# Reading a nanobody interface with a DUF3820 family protein

A phenylalanine sits in a loop of our target, a bacterial DUF3820 family protein, with several nanobody side chains gathered around it. What does this site ask of a binder?

Target sequence: MQQPNPEILKELVIAQMPFGKYKGRILCDLPAYYLEWFAAKGFPEGKLGMQLATLYEIKTNGLGEILEGLKKLR

Starting nanobody: EVQLVESGGGLVQPGGSLTLSCAASGFTVSNYEMAWYRQAPGKKRELVAGITDAGYTLYMDSVKGRFTISRDNAKNSVYLQMNSLRAEDTAVYYCARARYLGFNVDDVDHWGQGTLVTVSS

Co-folded model of the target and the binder:
Amino acid sequence: MQQPNPEILKELVIAQMPFGKYKGRILCDLPAYYLEWFAAKGFPEGKLGMQLATLYEIKTNGLGEILEGLKKLR
Amino acid sequence: EVQLVESGGGLVQPGGSLTLSCAASGFTVSNYEMAWYRQAPGKKRELVAGITDAGYTLYMDSVKGRFTISRDNAKNSVYLQMNSLRAEDTAVYYCARARYLGFNVDDVDHWGQGTLVTVSS
Repeated sequence: MQQPNPEILKELVIAQMPFGKYKGRILCDLPAYYLEWFAAKGFPEGKLGMQLATLYEIKTNGLGEILEGLKKLR
Repeated sequence: EVQLVESGGGLVQPGGSLTLSCAASGFTVSNYEMAWYRQAPGKKRELVAGITDAGYTLYMDSVKGRFTISRDNAKNSVYLQMNSLRAEDTAVYYCARARYLGFNVDDVDHWGQGTLVTVSS
């Protein structure tokens, strides 16, 4: 059973993608197909990789309401 | 004029190591997203590893822990250290300057000529 770190969740609606096609976009707003590419090919190492993997799990498990709630608290 | 010249390819036994080099001219490598791609016979060209201008690195899962991308700003060069080589690593390896670092080859704006790596017993 995977339990996401609460601080990682808060940062998903604040942090920006640091490279690539969507550089500067807030992580939670990255397109699903883009996250799927990372899931299929490999996530970055470190904090960014954990953030993207967490987003992928949230979106694939239908938990997007968590992200919408966090956006309201920003 | 932008140029990328790869070197260091060759024949190596499984479990062996090689270092690929990419000498760049016409631009400063540290200002760009740089990558190594590879193309095995009959396969599509695929990202192997990348390094961003800010120093983030990205690796395919199949090479993580075995390959390391790096750059040397003084030599304006990018390297790929390949360890624990396997037969499936056999491919032509291309240095690339990416418009956007990622998995879509259409986002590469300049390619090198390629260097052949053959892993065979």

Every structure and binding verdict here is computed, and none is measured. Numbering runs sequentially along each chain, without an antibody scheme. Edits are always to the binder, and each mutant is compared with the parent sequence, the best design so far.

## Leu101 to Thr

Leu101, in CDR3, rests against that phenylalanine, target Phe19. Does changing it to Thr weaken binding?

Result: Yes, predicted binding falls sharply, and no reliable pose emerges. Threonine may be too short and polar to cover the ring.

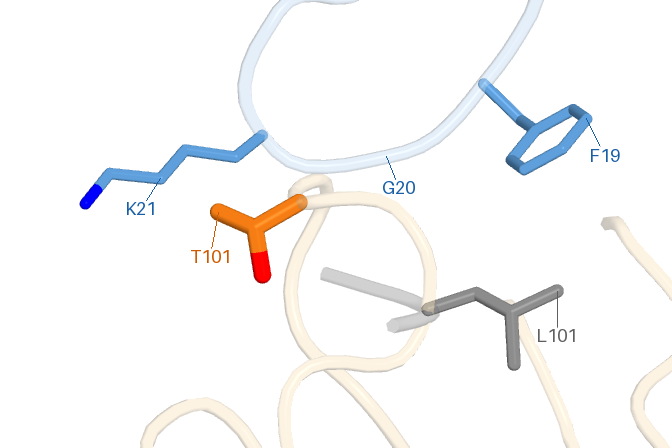
Leu101 (gray) to Thr (orange), overlaid on the parent pose beside target Phe19, Gly20 and Lys21 (blue). Throughout, dashed lines are the polar contacts of just the one model drawn; some don't hold up in repeat predictions, and the text doesn't count them.

## Glu33 to Asn and Tyr59 to Trp

Glu33 in CDR1 hydrogen-bonds to the backbone of target Gly20, while Tyr59 in CDR2 grazes target Lys41 and Gly42. Do Asn and Trp here favour binding or disfavour it?

Result: They strongly disfavour it in the prediction, leaving the pose uncertain. Losing the hydrogen bond may hurt, but either edit could be responsible.

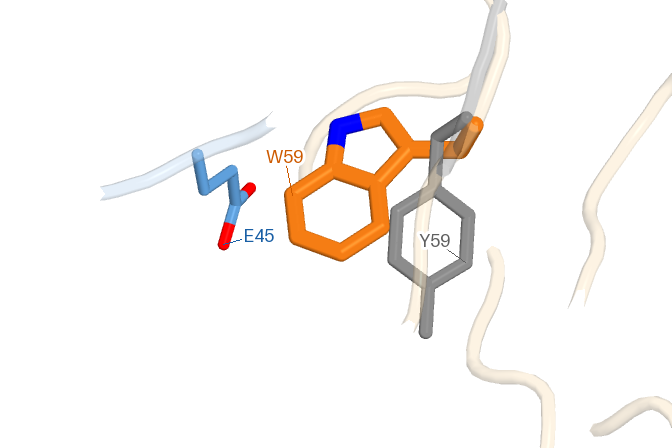
Tyr59 to Trp, overlaid on the parent pose near target Glu45.

## Tyr56 to Thr and Leu101 to Tyr

Tyr56 in CDR2 lies against target Pro18 and Phe19, sharing the latter with binder Leu101. With Thr56 and Tyr101, how does binding compare with the parent sequence?

Result: The mutant is predicted to bind far more weakly, with no dependable placement. Shrinking one neighbour of Phe19 while enlarging another plausibly spoils the fit.

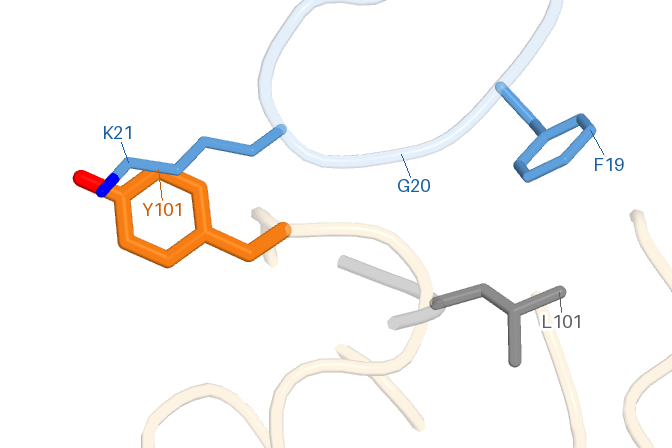
Leu101 to Tyr, overlaid on the parent pose beside target Phe19, Gly20 and Lys21.

## Leu101 to Lys

After Lys replaces Leu101 against target Phe19, how well does this nanobody bind?

Result: Probably much less well, by the prediction. Its contacts are unresolved, but a charged tip seems a poor substitute for leucine's branched hydrocarbon.

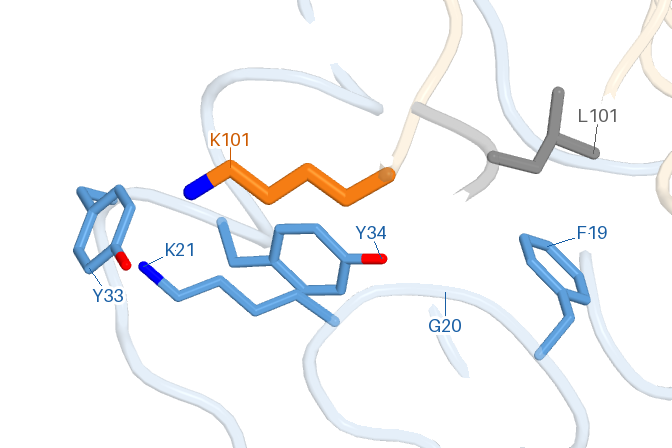
Leu101 to Lys, with target Phe19, Lys21, Tyr33 and Tyr34.

## Leu101 to Gly

Glycine removes the Leu101 side chain that meets target Phe19. Does that weaken binding?

Result: Yes, greatly, in the model, and no convincing complex forms. Lost hydrophobic contact and a looser CDR3 could both contribute.

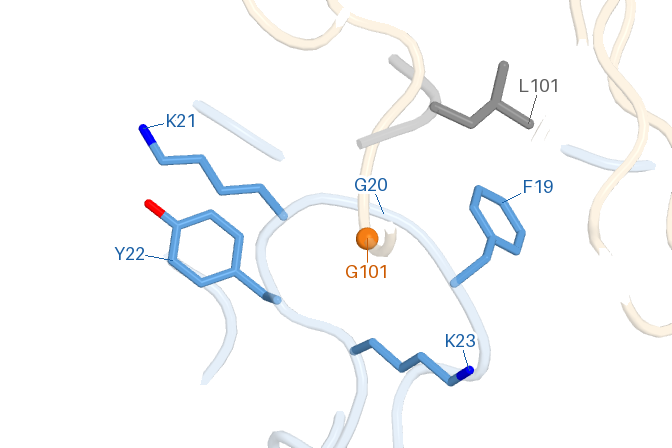
Leu101 to Gly, overlaid on the parent pose along target Phe19 through Lys23.

## Leu58 to Trp and Tyr100 to Gly

Leu58 in CDR2 nestles against target Phe38 and Pro44, and Tyr100 in CDR3 covers target Gly20 and Lys21. Do Trp58 and Gly100 favour binding or disfavour it?

Result: They heavily disfavour predicted binding. Without a trustworthy pose, crowding at 58 and lost coverage at 100 both remain possible causes.

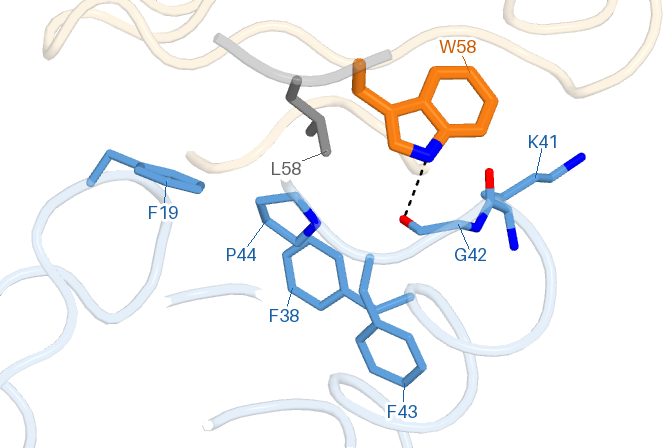
Leu58 to Trp, with target Phe19, Phe38 and Pro44.

## Leu58 to Ile and Tyr100 to Arg

Take the same positions, Leu58 on target Phe38 and Pro44, and Tyr100 on target Gly20 and Lys21. How does a mutant with Ile and Arg compare?

Result: It is expected to bind far more weakly than the parent sequence, and its position is unclear. Isoleucine's branching may fit badly, or arginine may repel target Lys21.

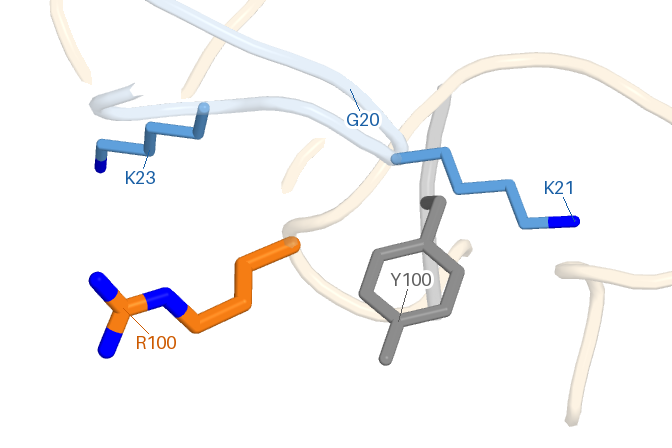
Tyr100 to Arg, overlaid on the parent pose near target Gly20, Lys21 and Lys23.

## Tyr100 to Asp

Tyr100 lies over target Gly20 and the positively charged Lys21. After it becomes Asp, how well does the nanobody bind?

Result: Much less well, the model suggests, offering no reliable pose. A negative charge apparently cannot replace the ring's broad surface.

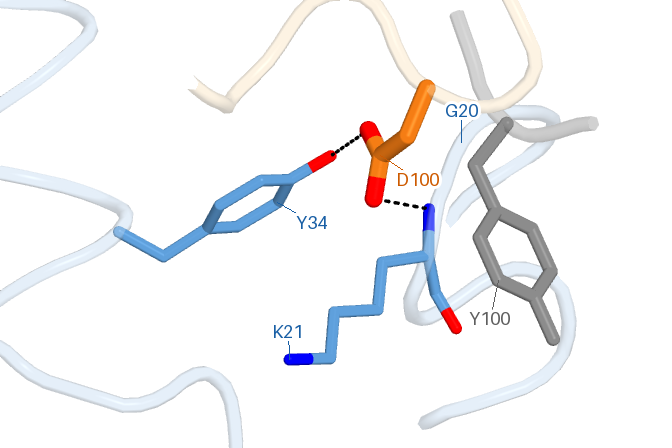
Tyr100 to Asp, with target Gly20, Lys21 and Tyr34.

## Leu58 to Ile and Tyr59 to Arg

Leu58 contacts target Phe38 and Pro44, whereas Tyr59 only brushes target Lys41 and Gly42. Do Ile58 and Arg59 weaken binding?

Result: Yes, the predicted loss is large, and new contacts cannot be assigned. Both mutants containing Ile58 fare badly, which casts suspicion on it without isolating it.

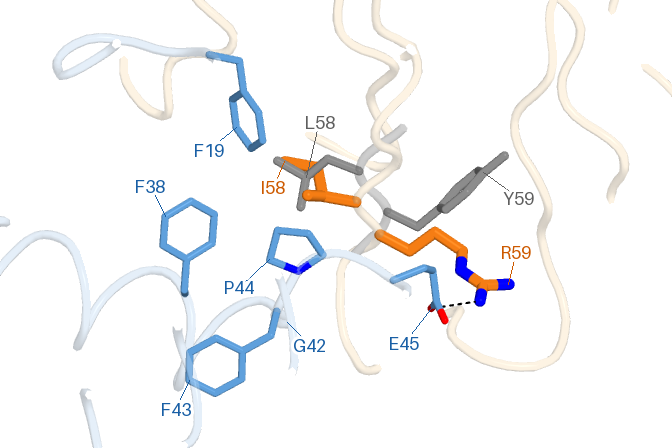
Leu58 to Ile and Tyr59 to Arg, with target Phe38, Pro44 and Glu45.

## Asp53 to Trp

Asp53 in CDR2 forms a salt bridge with target Lys23. Does Trp here favour binding or disfavour it?

Result: It strongly disfavours modelled binding, and no clear pose remains. Trading a charge partner for a bulky ring is the likely cost.

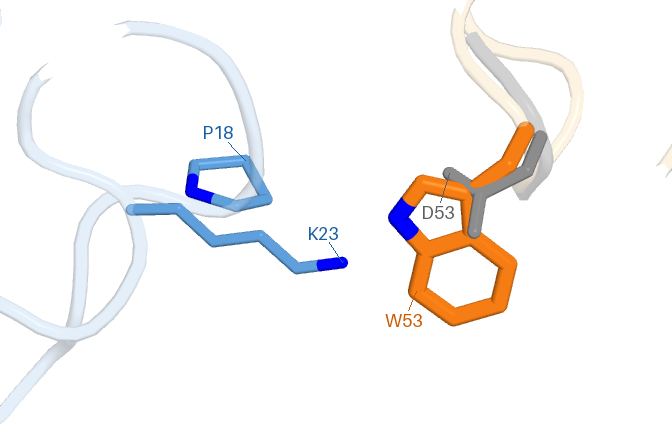
Asp53 to Trp, overlaid on the parent pose near target Pro18 and Lys23.

## Thr52 to Leu and Phe103 to Arg

Thr52 in CDR2 touches target Phe19, and Phe103 in CDR3 leans on the target's helical Trp37, Phe38 and Lys41. How does binding compare with Leu52 and Arg103 in place?

Result: It is computed to be far weaker, with no settled pose. Leucine may crowd Phe19, while arginine would bring like charge near Lys41.

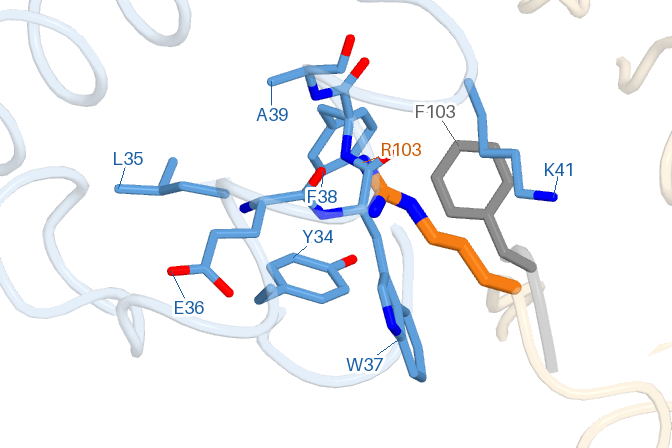
Phe103 to Arg, overlaid on the parent pose beside target Trp37, Phe38 and Lys41.

## Thr52 to Glu

After Thr52, next to target Phe19, becomes Glu, how well does the nanobody bind?

Result: Far less well, in the prediction, so the starting design remains the parent sequence. The pose is uncertain, but glutamate seems too long and charged for this spot.

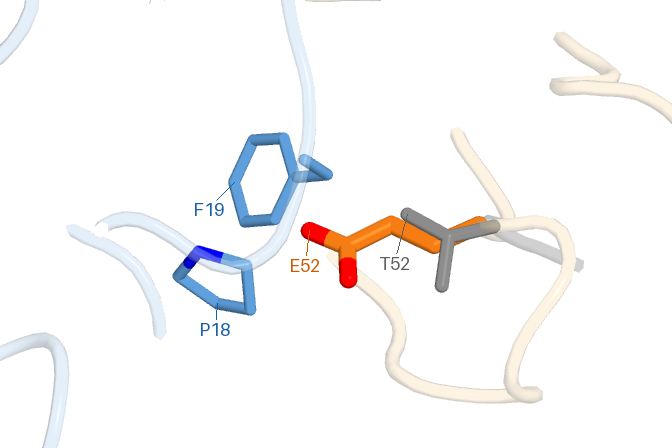
Thr52 to Glu, overlaid on the parent pose by target Pro18 and Phe19.

## Tyr59 to His and Phe103 to Tyr

Tyr59 skims target Lys41 and Gly42, and Phe103 meets target Trp37, Phe38 and Lys41. Do His59 and Tyr103 weaken binding?

Result: No, they strengthen predicted binding, and both enter the parent sequence. His59 touches and hydrogen-bonds to target Glu45, which also gains hydrogen bonds from binder Thr57 and the Leu58 backbone. Tyr103 keeps only the Trp37 contact. The network around Glu45 plausibly explains the gain, though the edits are not separated.

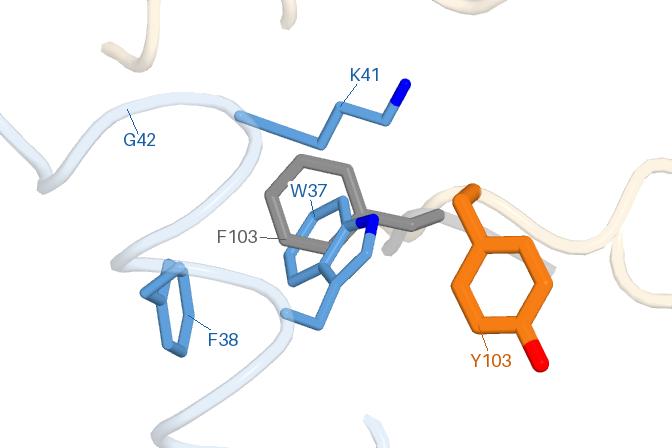
Phe103 to Tyr, with target Trp37, Phe38, Lys41 and Gly42.

## Asn31 to Ser and His59 to Arg

Asn31 in CDR1 has no lasting target contact, while His59 hydrogen-bonds to target Glu45. Do Ser31 and Arg59 favour binding or disfavour it?

Result: They favour it in the model, and both are carried forward. Ser31 likewise finds no steady partner, but Arg59 forms a salt bridge with Glu45. Binder Tyr103 adds contacts with target Phe38 and Lys41 and a hydrogen bond to the Gly42 backbone. Two hydrogen bonds from binder Thr57 and Leu58 to Glu45 disappear, as does binder Met60's contact with Lys41.

Charge pairing probably helps. The earlier failure with Arg59 may therefore reflect its companion, Ile58, or the different parent sequence.

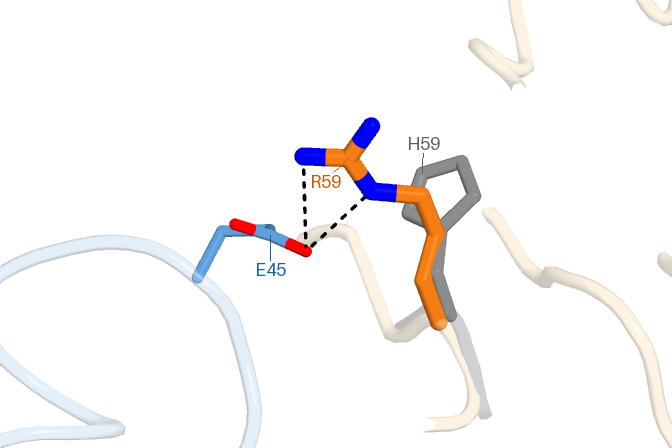
His59 to Arg, with target Glu45.

## Thr52 to Tyr

Thr52 still adjoins target Phe19. How does a Tyr52 mutant compare with the new parent sequence?

Result: It is predicted to bind far more weakly and cannot be placed reliably. There is probably no room for another ring.

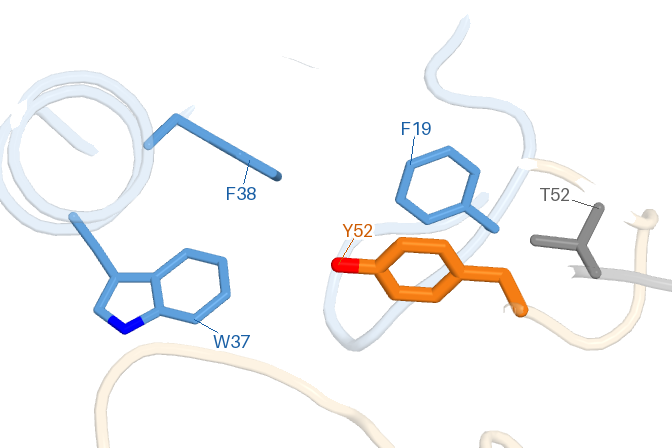
Thr52 to Tyr, with target Phe19, Trp37 and Phe38.

## Leu58 to Trp and Tyr103 to Phe

Leu58 sits on target Phe38 and Pro44, while Tyr103 spans target Trp37, Phe38 and Lys41 and hydrogen-bonds to Gly42. With Trp58 and Phe103, how well does the nanobody bind?

Result: Probably less well, according to the model. Trp58 keeps leucine's partners, adds target Trp37 and Lys41, and takes over the bond to Gly42. Phe103 now meets target Tyr34 and Trp37, and binder Leu47 also reaches Trp37. The larger ring may displace residue 103, so added contacts need not mean improvement.

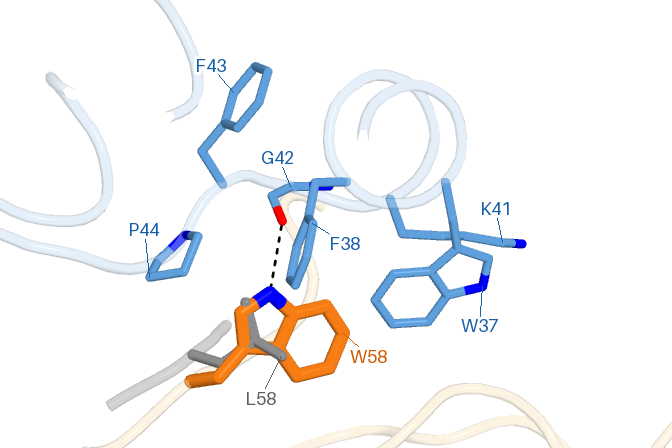
Leu58 to Trp, with target Trp37, Phe38, Lys41, Gly42 and Pro44.

## Thr52 to Leu and Tyr103 to Glu

Thr52 borders target Phe19, and Tyr103 engages target Trp37, Phe38, Lys41 and Gly42. Do Leu52 and Glu103 weaken binding?

Result: Yes, predicted binding drops steeply. Glu103 forms a salt bridge with target Lys21 and touches target Tyr33 and Trp37. Binder Asp53 regains its bridge to target Lys23, and binder Leu58 reaches Trp37. Leu52 still meets Phe19, but binder Leu101 loses it. The salt bridges apparently cannot repay the disturbed packing.

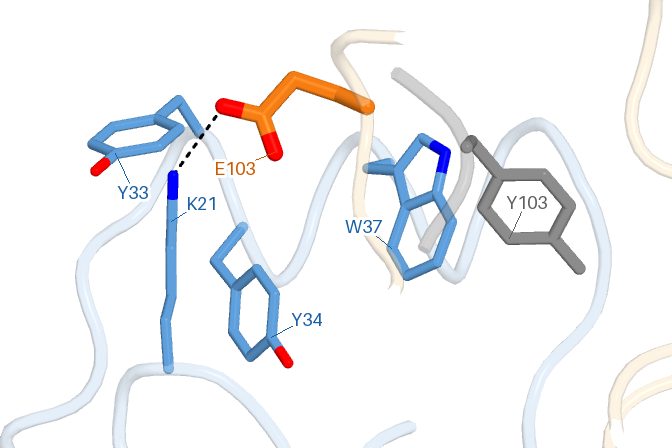
Tyr103 to Glu, with the parent overlaid on the new pose near target Lys21, Tyr33 and Trp37.

## Thr52 to Ser

Serine trims a methyl group from Thr52, beside target Phe19. Does this favour binding or disfavour it?

Result: It favours predicted binding, and the edit is kept. Ser52 retains the Phe19 contact, binder Glu33 gains one, and binder Asp53 recovers its salt bridge with target Lys23. A smaller side chain may let the target loop settle closer.

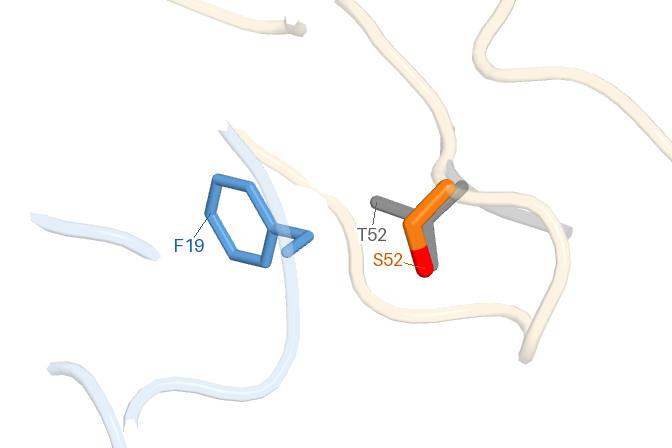
Thr52 to Ser, with target Phe19.

## What does this target want?

The best design carries Asn31 to Ser, Thr52 to Ser, Tyr59 to Arg and Phe103 to Tyr. It is predicted to bind far better than the start, with moderate confidence in the interface.

Final sequence: EVQLVESGGGLVQPGGSLTLSCAASGFTVSSYEMAWYRQAPGKKRELVAGISDAGYTLRMDSVKGRFTISRDNAKNSVYLQMNSLRAEDTAVYYCARARYLGYNVDDVDHWGQGTLVTVSS

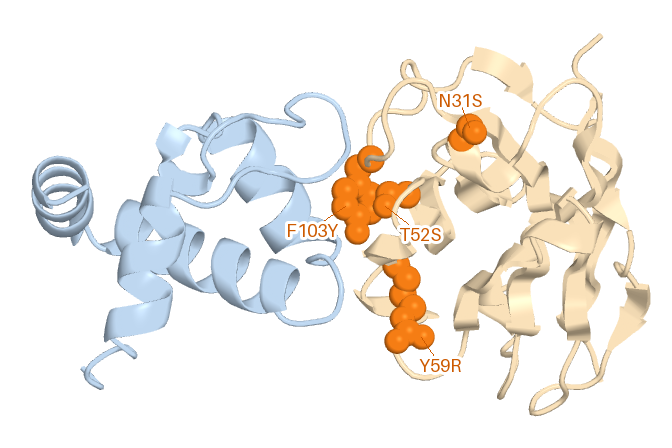
The final complex, with the target pale blue, the binder pale orange and the side chains that differ from the start as orange spheres.

Around target Phe19, the predictions favour a small Ser52, an aliphatic Leu101 and an aromatic Tyr100 over the adjoining Gly20 and Lys21. Binder Glu33 and Tyr56 complete this patch, although neither is edited alone. Near the target helix, paired edits point to Leu58 against Phe38 and Pro44, and to Tyr103, whose ring covers Trp37 and whose hydroxyl can reach the Gly42 backbone. Complementary charges flank these patches: binder Asp53 for target Lys23, and probably binder Arg59 for target Glu45.

The predictions argue against enlarging binder position 52, shortening or charging 101, and trading the ring at 100 for a charge or the acid at 53 for bulk. Less directly, they also discourage reshaping Leu58 or placing a charge at 103.